# Fitting a helical minibinder to the aromatic loops of a phosphatase

A site built mostly from loops, with exposed aromatic rings among charged and amide side chains, poses a mixed chemical problem: a binder has to cover greasy surfaces without stranding polar groups away from water. Here that site belonged to low molecular weight phosphotyrosine protein phosphatase from Passeriformes, and the partner was a 64-residue minibinder. All structures, and all verdicts on whether binding rose, fell or held, were computed rather than measured.

Target sequence: MAAGEAKSVLFVCLGNICRSPIAEAVFRKLVTDEKVEHKWRTDSAAVSDWNVGRSPDSRALSCLRNHGIETAHKARQVTKEDFQTFDYILCMDENNLRDLNRKSNQVKDCKAKIELLGSYDPQKQLIIEDPYYGNEKDFETVYEQCLRCCKAFLEKPH

Starting binder: QNYDFSGAQMARLRRKVAAFKRFIADSGNDSEEFEEYELDNFRFKLAYKGLPLTVEELRDVLAQ

Here is the predicted structure of the unmutated complex.
Amino acid sequence: MAAGEAKSVLFVCLGNICRSPIAEAVFRKLVTDEKVEHKWRTDSAAVSDWNVGRSPDSRALSCLRNHGIETAHKARQVTKEDFQTFDYILCMDENNLRDLNRKSNQVKDCKAKIELLGSYDPQKQLIIEDPYYGNEKDFETVYEQCLRCCKAFLEKPH
Amino acid sequence: QNYDFSGAQMARLRRKVAAFKRFIADSGNDSEEFEEYELDNFRFKLAYKGLPLTVEELRDVLAQ
């Protein structure tokens, strides 16, 4: 087997327009700033097909831009291949986790370690809530949670 | 009302309905297309959270 020092992470939420695009964009910036972007394959996806093909919510994009981050991500649904090719699938809430575990049980040779992203939060805010019916502050809270969790995730051995 | 939710489920529903009503009010948009989309989206998210309602039931809840 080729030396596989590269790792892979897929961020997942229900719709792939609010939470997981923020997590993906934050993680990509962190690995770029740490000059380890070549060691990571980074993406995001949805449990649902509701938003397939759409750009992230404009409020998510505004939140990211205020922190100097851009993204061109388009929403997509999680595939069987994702479970076979990603090392980590990190999701936002318990409903995501339940649905991903159910989907993974239908996949031969699931490689992925499926976890809540919030399980990495040093502040113990386990659940990253859906901000869709919230306001600017709720999107900022998601950003802050994602930043803390992604930093802690990167600090652990992979 | 044709749905049978527990007291805990009703409490969750009431909080989510309040948030949805504020979201709609803050938008200032009252076009039929906007409202139909957002109603469908909200109904979908409620079902995802274990609060399934028909369209008619959801409209009744929102009218309260």
């Amino acid at each position: 087997m080729a030396a596989g020092e590269a790792k892979s992470v897929l961020f997942v939420c229900l719709g792939n327009i609010c939470r997981s695009p923020i997590a993906e964009a934050v993680f990509r910036k962190l690995v770029t700033d740490e000059k380890v972007e070549h060691k990571w394959r980074t993406d995001s996806a949805a449990v649902s097909d509701w938003n397939v093909g759409r750009s992230p919510d404009s409020r998510a994009l505004s939140c990211l831009r205020n922190h100097g981050i851009e993204t061109a991500h388009k929403a997509r649904q999680v595939t069987k291949e994702d479970f076979q090719t990603f090392d980590y699938i990190l999701c936002m809430d318990e409903n995501n986790l339940r649905d991903l575990n159910r989907k993974s049980n239908q996949v031969k040779d699931c490689k992925a370690k499926i976890e809540l992203l919030g399980s990495y939060d040093p502040q113990k805010q386990l659940i990253i809530e859906d901000p869709y019916y919230g306001n600017e502050k709720d999107f900022e809270t998601v950003y802050e949670q994602c930043l803390r969790c992604c930093k802690a995730f990167l600090e652990k051995p992979h | 009302q044709n749905y049978d939710f527990s007291g805990a489920q009703m409490a969750r529903l009431r909080r989510k309905v309040a948030a949805f009503k504020r979201f709609i009010a803050d938008s200032g948009n009252d076009s039929e297309e906007f409202e139909e989309y957002e109603l469908d989206n909200f109904r979908f998210k409620l079902a995802y959270k274990g609060l399934p309602l028909t369209v008619e039931e959801l409209r009744d809840v929102l009218a309260q």

Each step mutated the template, meaning the best design so far, and was compared with it. Target residues are always labelled as such, and all others belong to the binder.

## The helices facing the target's aromatic rings

Step 1 was F23->M + D40->V. F23, on helix 1, had rested against target Y132 and Y133, while D40, on helix 2, had leaned on target W50. The result was a large predicted loss. The variant could not be placed reliably on the target, so there were no new contacts to read. Losing ring-to-ring packing was a plausible cause, but the two mutations could not be separated.

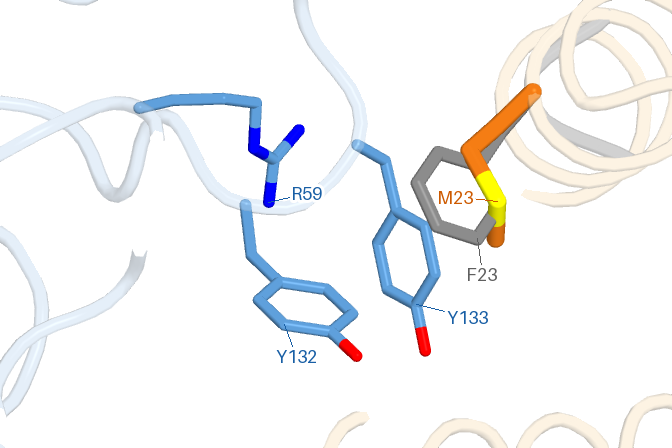
F23->M overlaid on the template's pose near target R59, Y132 and Y133, with the old side chain gray, the new one orange and target residues blue. Dashes in these pictures mark polar contacts in a single prediction; the text follows the consensus of the predictions, so the two can differ.

Step 2 combined F20->L + N41->S + Y48->Q. F20 had touched target Y133, and N41 had hydrogen-bonded to target W50. Y48 had lain against target L14 and N95, bonding to the backbone of target N95 and N96 and the side chains of target N96 and D99. A large predicted loss followed, with no dependable bound arrangement. Glutamine can form hydrogen bonds, but probably could not reproduce tyrosine's reach and flat surface.

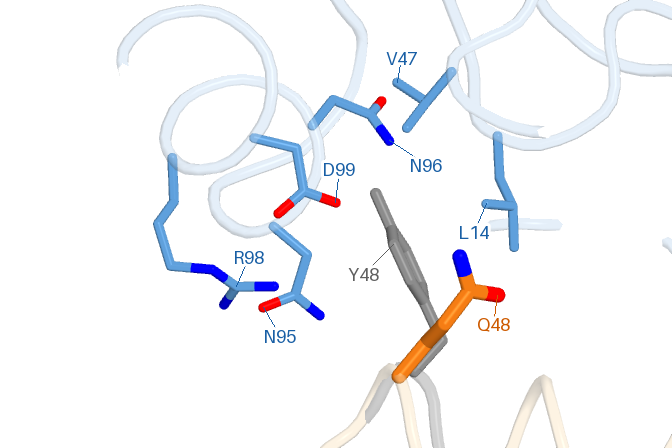
Y48->Q overlaid on the template's pose, with target L14, N95, N96 and D99.

Step 3 made the single mutation E35->L, at a helix 2 position with no lasting target contact. It brought a large predicted gain and became the template. Leucine made no lasting contact either, so the contacts did not explain the result. It may have stabilized the helix or eased repulsion within a very acidic stretch of the binder.

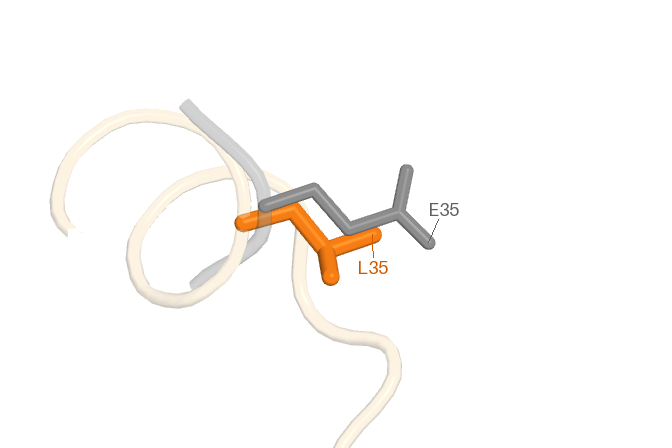
E35->L, with no target residue near enough to be drawn.

In step 4, F44->Q replaced a ring that had nestled against target L14, S48 and W50. This gave a predicted loss. Q44 kept only target W50, and the neighboring contacts shifted: E38 and N41 gained hydrogen bonds to target Y133, while Y37 let go of target R54, and D40 and N41 of target W50. The phenylalanine apparently both covered a hydrophobic patch and helped seat helix 2.

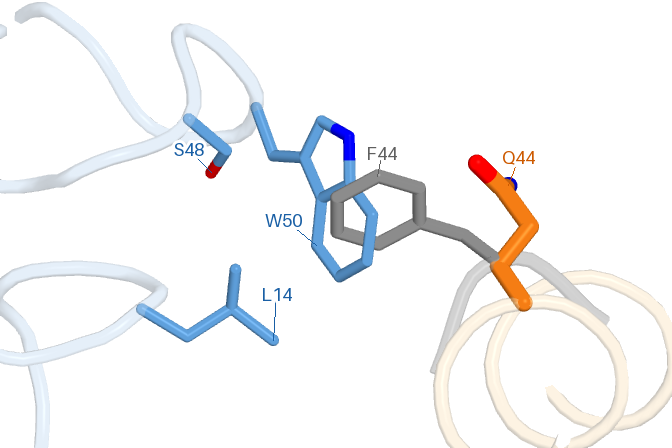
F44->Q beside target L14, S48 and W50.

Step 5, F23->L + N41->G, changed the ring lying on target Y132 and Y133 and the amide that had touched and hydrogen-bonded to target W50. The predicted loss was large, and no convincing complex emerged. Glycine tends to loosen a helix and leucine lacks an aromatic face, so either could have been responsible.

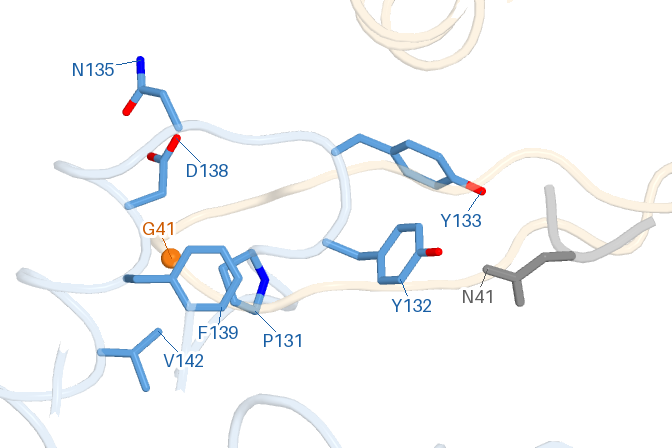
N41->G overlaid on the template's pose, with target residues including P131, Y132, Y133 and N135.

## The middle of helix 2

Step 6 paired N41->I + F42->W. N41 had engaged target W50, while F42 had met target Y133 through packing and a backbone hydrogen bond. The pair produced a large predicted loss. I41 touched target W50 and Y132 without the old hydrogen bond, W42 kept both interactions, and Y48 added packing against target D99. These contacts hardly explained so large a drop, though a branched isoleucine or bulky indole may have fitted awkwardly.

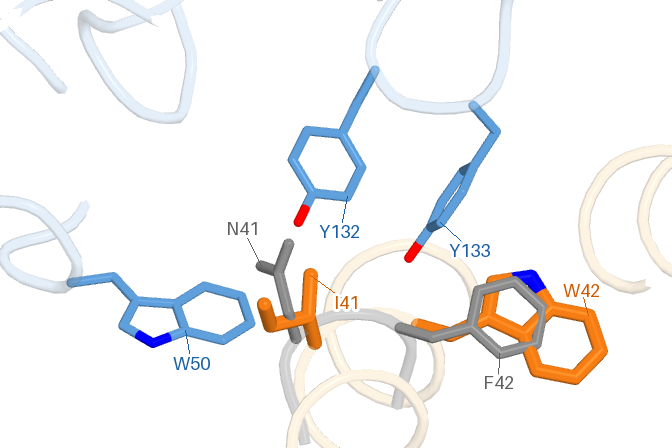
N41->I + F42->W with target W50, Y132 and Y133.

Step 7 was Y37->S + E38->N + F42->A. Y37 had hydrogen-bonded to target R54, E38 had bonded to and lain along target Y132, and F42 had covered target Y133. The variant showed a large predicted loss, and its position on the target was uncertain. Shortening all three side chains probably removed too much of the helix's contact surface.

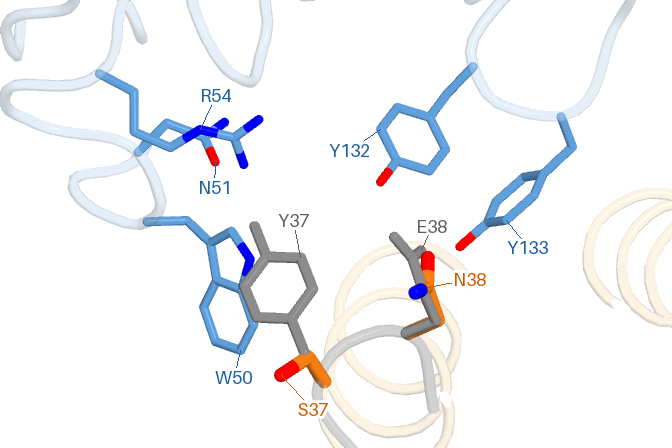
Y37->S + E38->N overlaid on the template's pose, near target W50, R54, Y132 and Y133.

Step 8 introduced Y37->F + L39->F + N41->Y. Beforehand, Y37 had bonded to target R54 and N41 to target W50, while L39 had no regular partner on the target. A predicted gain made this the new template. F37 traded its hydrogen bond for packing against target W50, and F39 stayed out of contact. Y41 spanned target W50 and Y132 and hydrogen-bonded to target N51. Farther along, K45 gained packing with target L14, and Y48 with target D99. Fuller coverage of the target's rings was a reasonable explanation, although no single mutation could claim the credit.

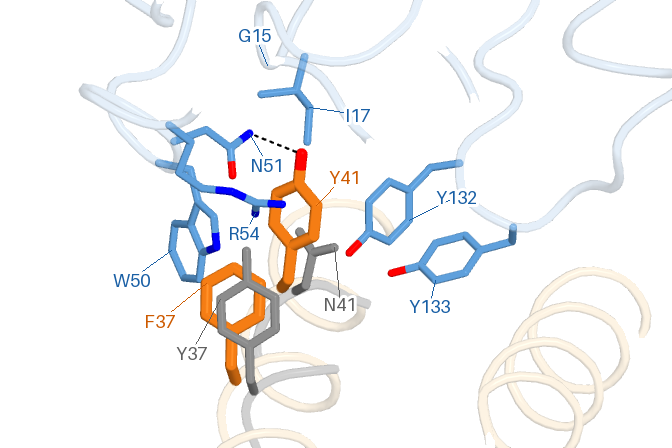
N41->Y + Y37->F among target W50, N51, R54 and Y132.

Step 9 tested D40->Y + Y41->F + Y48->A. D40 had touched target W50, Y41 had reached target W50, Y132 and N51, and Y48 had held its network with target L14, N95, N96 and D99. The outcome was a large predicted loss. Y40 only grazed target W50, F41 kept its packing without the hydrogen bond, and A48 retained just target L14, which K45 no longer reached. The missing Y48 network was the likeliest cause, though it was not tested alone.

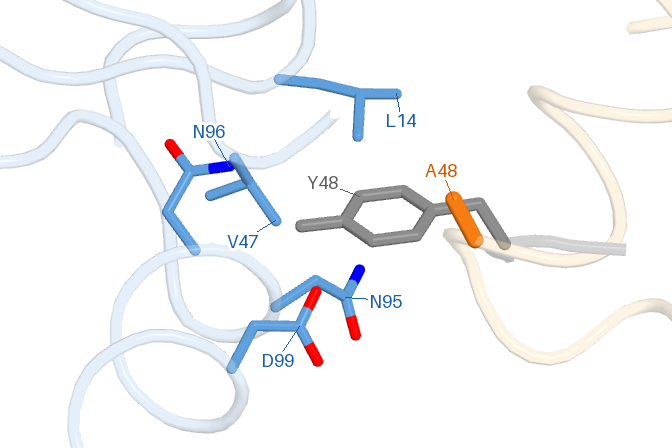
Y48->A with target L14, N95, N96 and D99.

In step 10, D40->H + K49->N altered a contact with target W50 and a salt bridge to target D93. Predicted binding was essentially unchanged, and the template stayed. H40 scarcely reached target W50, N49 hydrogen-bonded to target N95, and K45 slipped off target Y133. The salt bridge seemed replaceable, perhaps because the new hydrogen bond compensated for it.

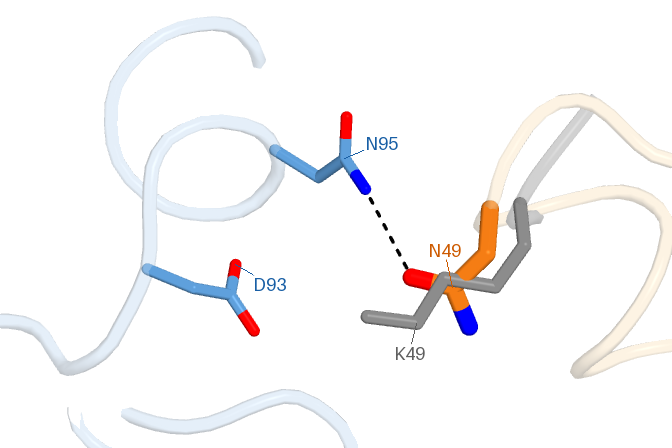
K49->N beside target D93 and N95.

Step 11, F37->R + D40->Q + Y41->L, changed three residues around target W50, of which Y41 had also contacted target Y132 and N51. There was no clear predicted gain or loss, so the mutations were not kept. Q40 still touched target W50 and L41 still spanned target W50 and Y132, although K45 lost target L14. R37 bonded to target N51 but sat near the like charge of target R54. Leucine's packing and arginine's hydrogen bond may together have stood in for the tyrosine.

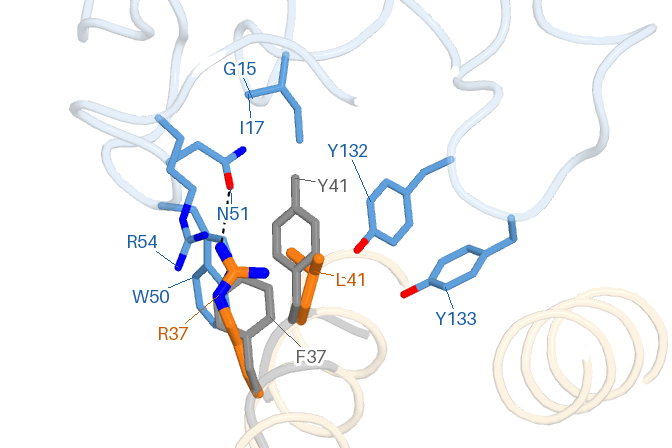
Y41->L + F37->R near target W50, N51, R54 and Y132.

## Along the target's aspartate and twin tyrosines

Step 12 applied F20->L + F42->Y to two rings that had pressed against target Y133, with F42 also making a backbone hydrogen bond there. It ended in a large predicted loss, without a trustworthy model of the complex. Leucine may have covered the target ring poorly, or the added hydroxyl at position 42 may have lacked room.

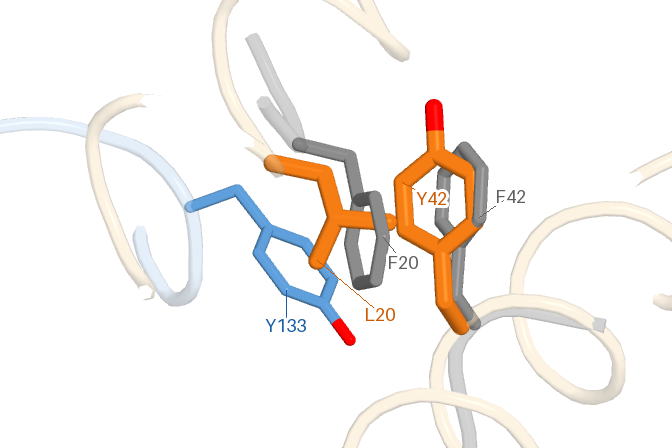
F42->Y + F20->L around target Y133.

Step 13 was E38->T + F42->L + F44->N. E38 had engaged target Y132, F42 target Y133, and F44 the patch formed by target L14, S48 and W50. Together they caused a large predicted loss, and the binder found no well-defined placement. Two aromatic faces were gone, and threonine and asparagine are relatively poor helix formers, so both packing and fold may have suffered.

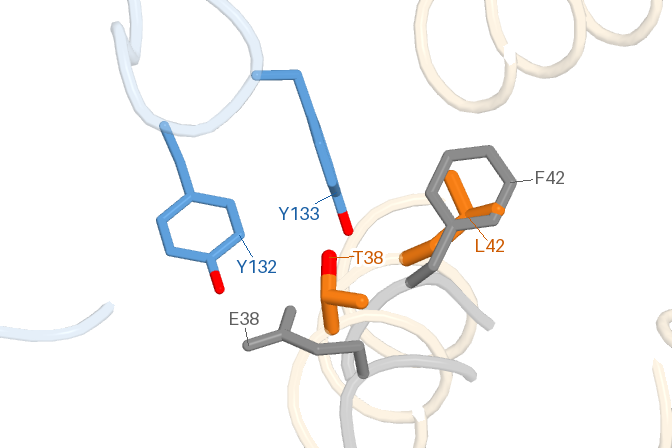
E38->T + F42->L with target Y132 and Y133.

Step 14 combined F44->V + K45->D. F44 had covered target L14, S48 and W50, while K45 had lain against target L14 and Y133 and formed a salt bridge with target D130. Here the predicted loss was large. V44 merely brushed target W50, and D45 put a negative charge beside target D130. Y41 also lost its bond to target N51, Y48 its packing with target D99, and K49 its bridge to target D93. Repulsion and reduced bulk probably unsettled much of the helix.

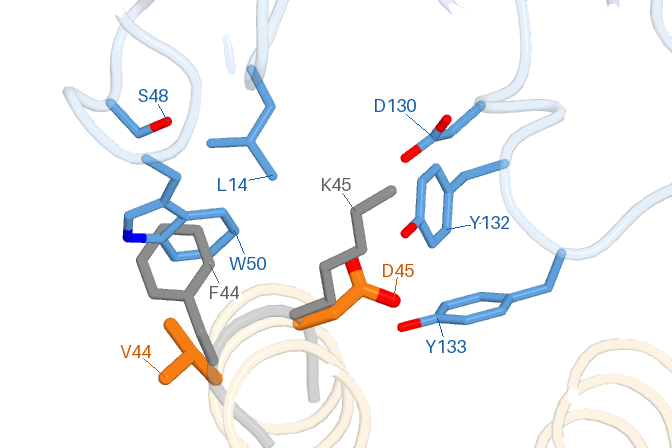
K45->D + F44->V with target L14, S48, W50, D130 and Y133.

## The ends of the helix 2 contact strip

Step 15 made F37->Y + K49->N, where F37 had rested on target W50 and K49 had paired with target D93. The combination gave a predicted gain and was carried forward as the template. Y37 kept the packing and added hydrogen bonds to target W50 and R54, while N49 bonded to target N95. Since K49->N had been part of a neutral pair in step 10, the restored hydroxyl was the likelier contributor, though neither step isolated it.

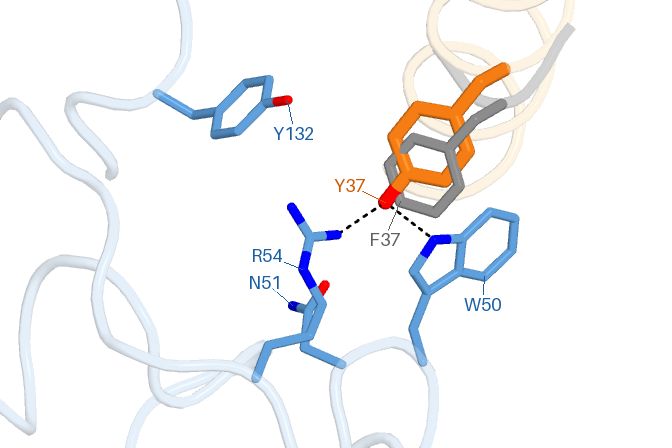
F37->Y near target W50, N51, R54 and Y132.

## Both helices at the target's tyrosine loop

Step 16, A19->V + F20->M, changed an alanine that had just skimmed target Y133 and a phenylalanine that had packed against it. The outcome was a predicted loss. Both new side chains lay against target Y133, and K45 gained contact with target Y132, so lost contacts were not the explanation. Flexible methionine may have been a poor substitute for a ring, or valine may have weakened helix 1.

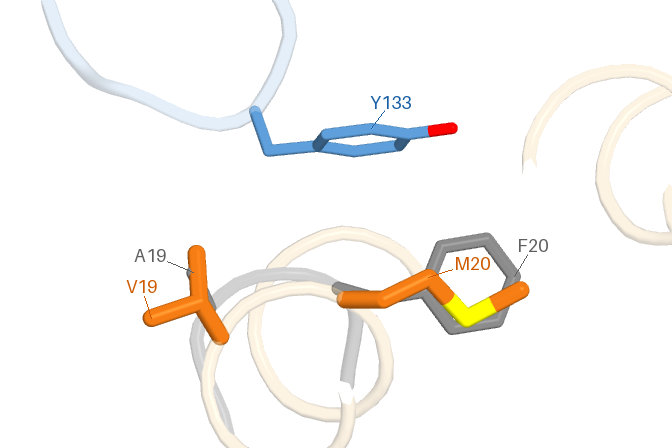
F20->M + A19->V beside target Y133.

Step 17 tried E38->R + F44->I + K45->E. E38 had bonded to target Y132, F44 had covered target L14, S48 and W50, and K45 had bridged to target D130. A large predicted loss resulted, with no reliable bound structure. As in step 14, an acid at position 45 probably repelled target D130, but the other charge reversal and the missing ring could also have mattered.

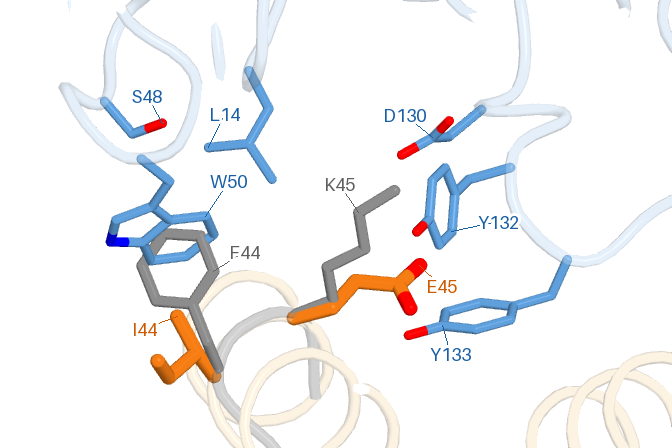
K45->E + F44->I with target L14, W50, D130 and Y132.

In step 18, F23->Y added a hydroxyl to the ring lying against target Y132 and Y133. Predicted binding held about level, and the template kept F23. Y23 preserved the packing and hydrogen-bonded to target Y132, which K45 now touched as well. The new bond may only have repaid the cost of taking the hydroxyl out of water.

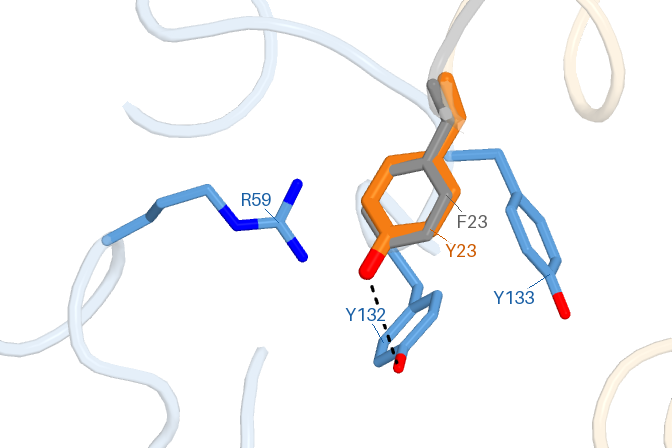
F23->Y with target R59, Y132 and Y133.

Step 19 made the matching mutation F20->Y, on a ring that had contacted target Y133. It yielded no appreciable predicted gain or loss and was not adopted. Y20 packed against the same target tyrosine, suggesting that the ring did the work and the hydroxyl was simply tolerated.

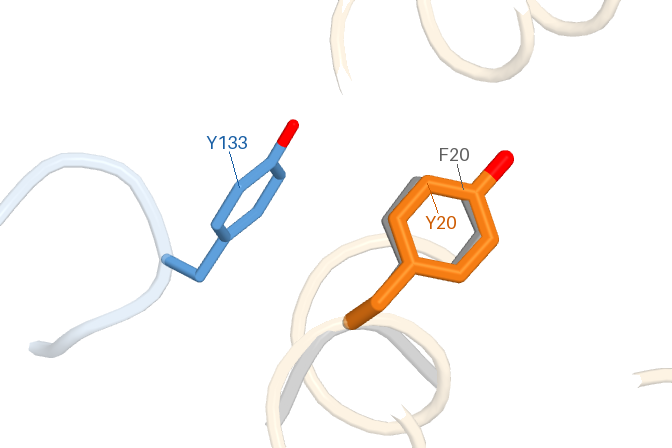
F20->Y beside target Y133.

## The interface as a whole

The best design overall was the template from step 15, a large predicted gain over the start with a confidently modelled interface. It carried E35->L + L39->F + N41->Y + K49->N, position 37 having returned to tyrosine.

Final binder: QNYDFSGAQMARLRRKVAAFKRFIADSGNDSEEFLEYEFDYFRFKLAYNGLPLTVEELRDVLAQ

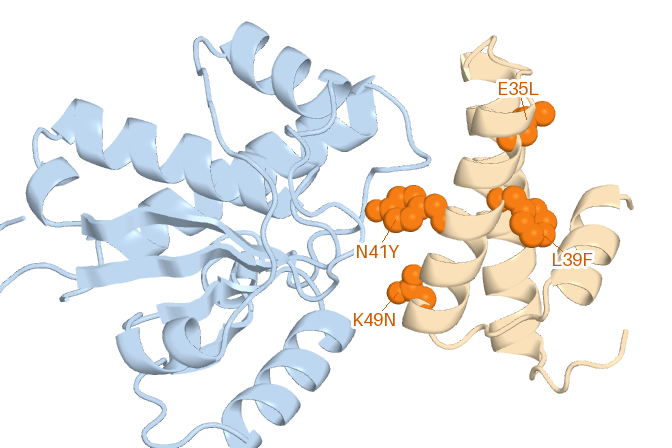
The whole final complex, with the target pale blue, the binder pale orange and side chains that differ from the start as orange spheres.

The predictions favored aromatic cover for the target's exposed rings. Positions 20 and 23 accepted phenylalanine or tyrosine against the target's tyrosine pair. Phenylalanine was preferred at 44, over target L14, S48 and W50, and apparently at 42, although that position was never changed alone. Around target W50, the best design used tyrosines at 37 and 41 to combine packing with hydrogen bonds, though leucine at 41 was tolerated in one combination.

On the polar side, the predictions favored keeping E38 against target Y132, a positive K45 beside target D130, and Y48 within reach of target N95, N96 and D99, all on the evidence of combined mutations. Positions 40 and 49 accepted some other polar residues, and leucine was strongly preferred to glutamate at 35, outside the contact surface. The changes to avoid were an acid at 45, a small or non-aromatic residue at 44 or 48, and trimming several interface side chains at once.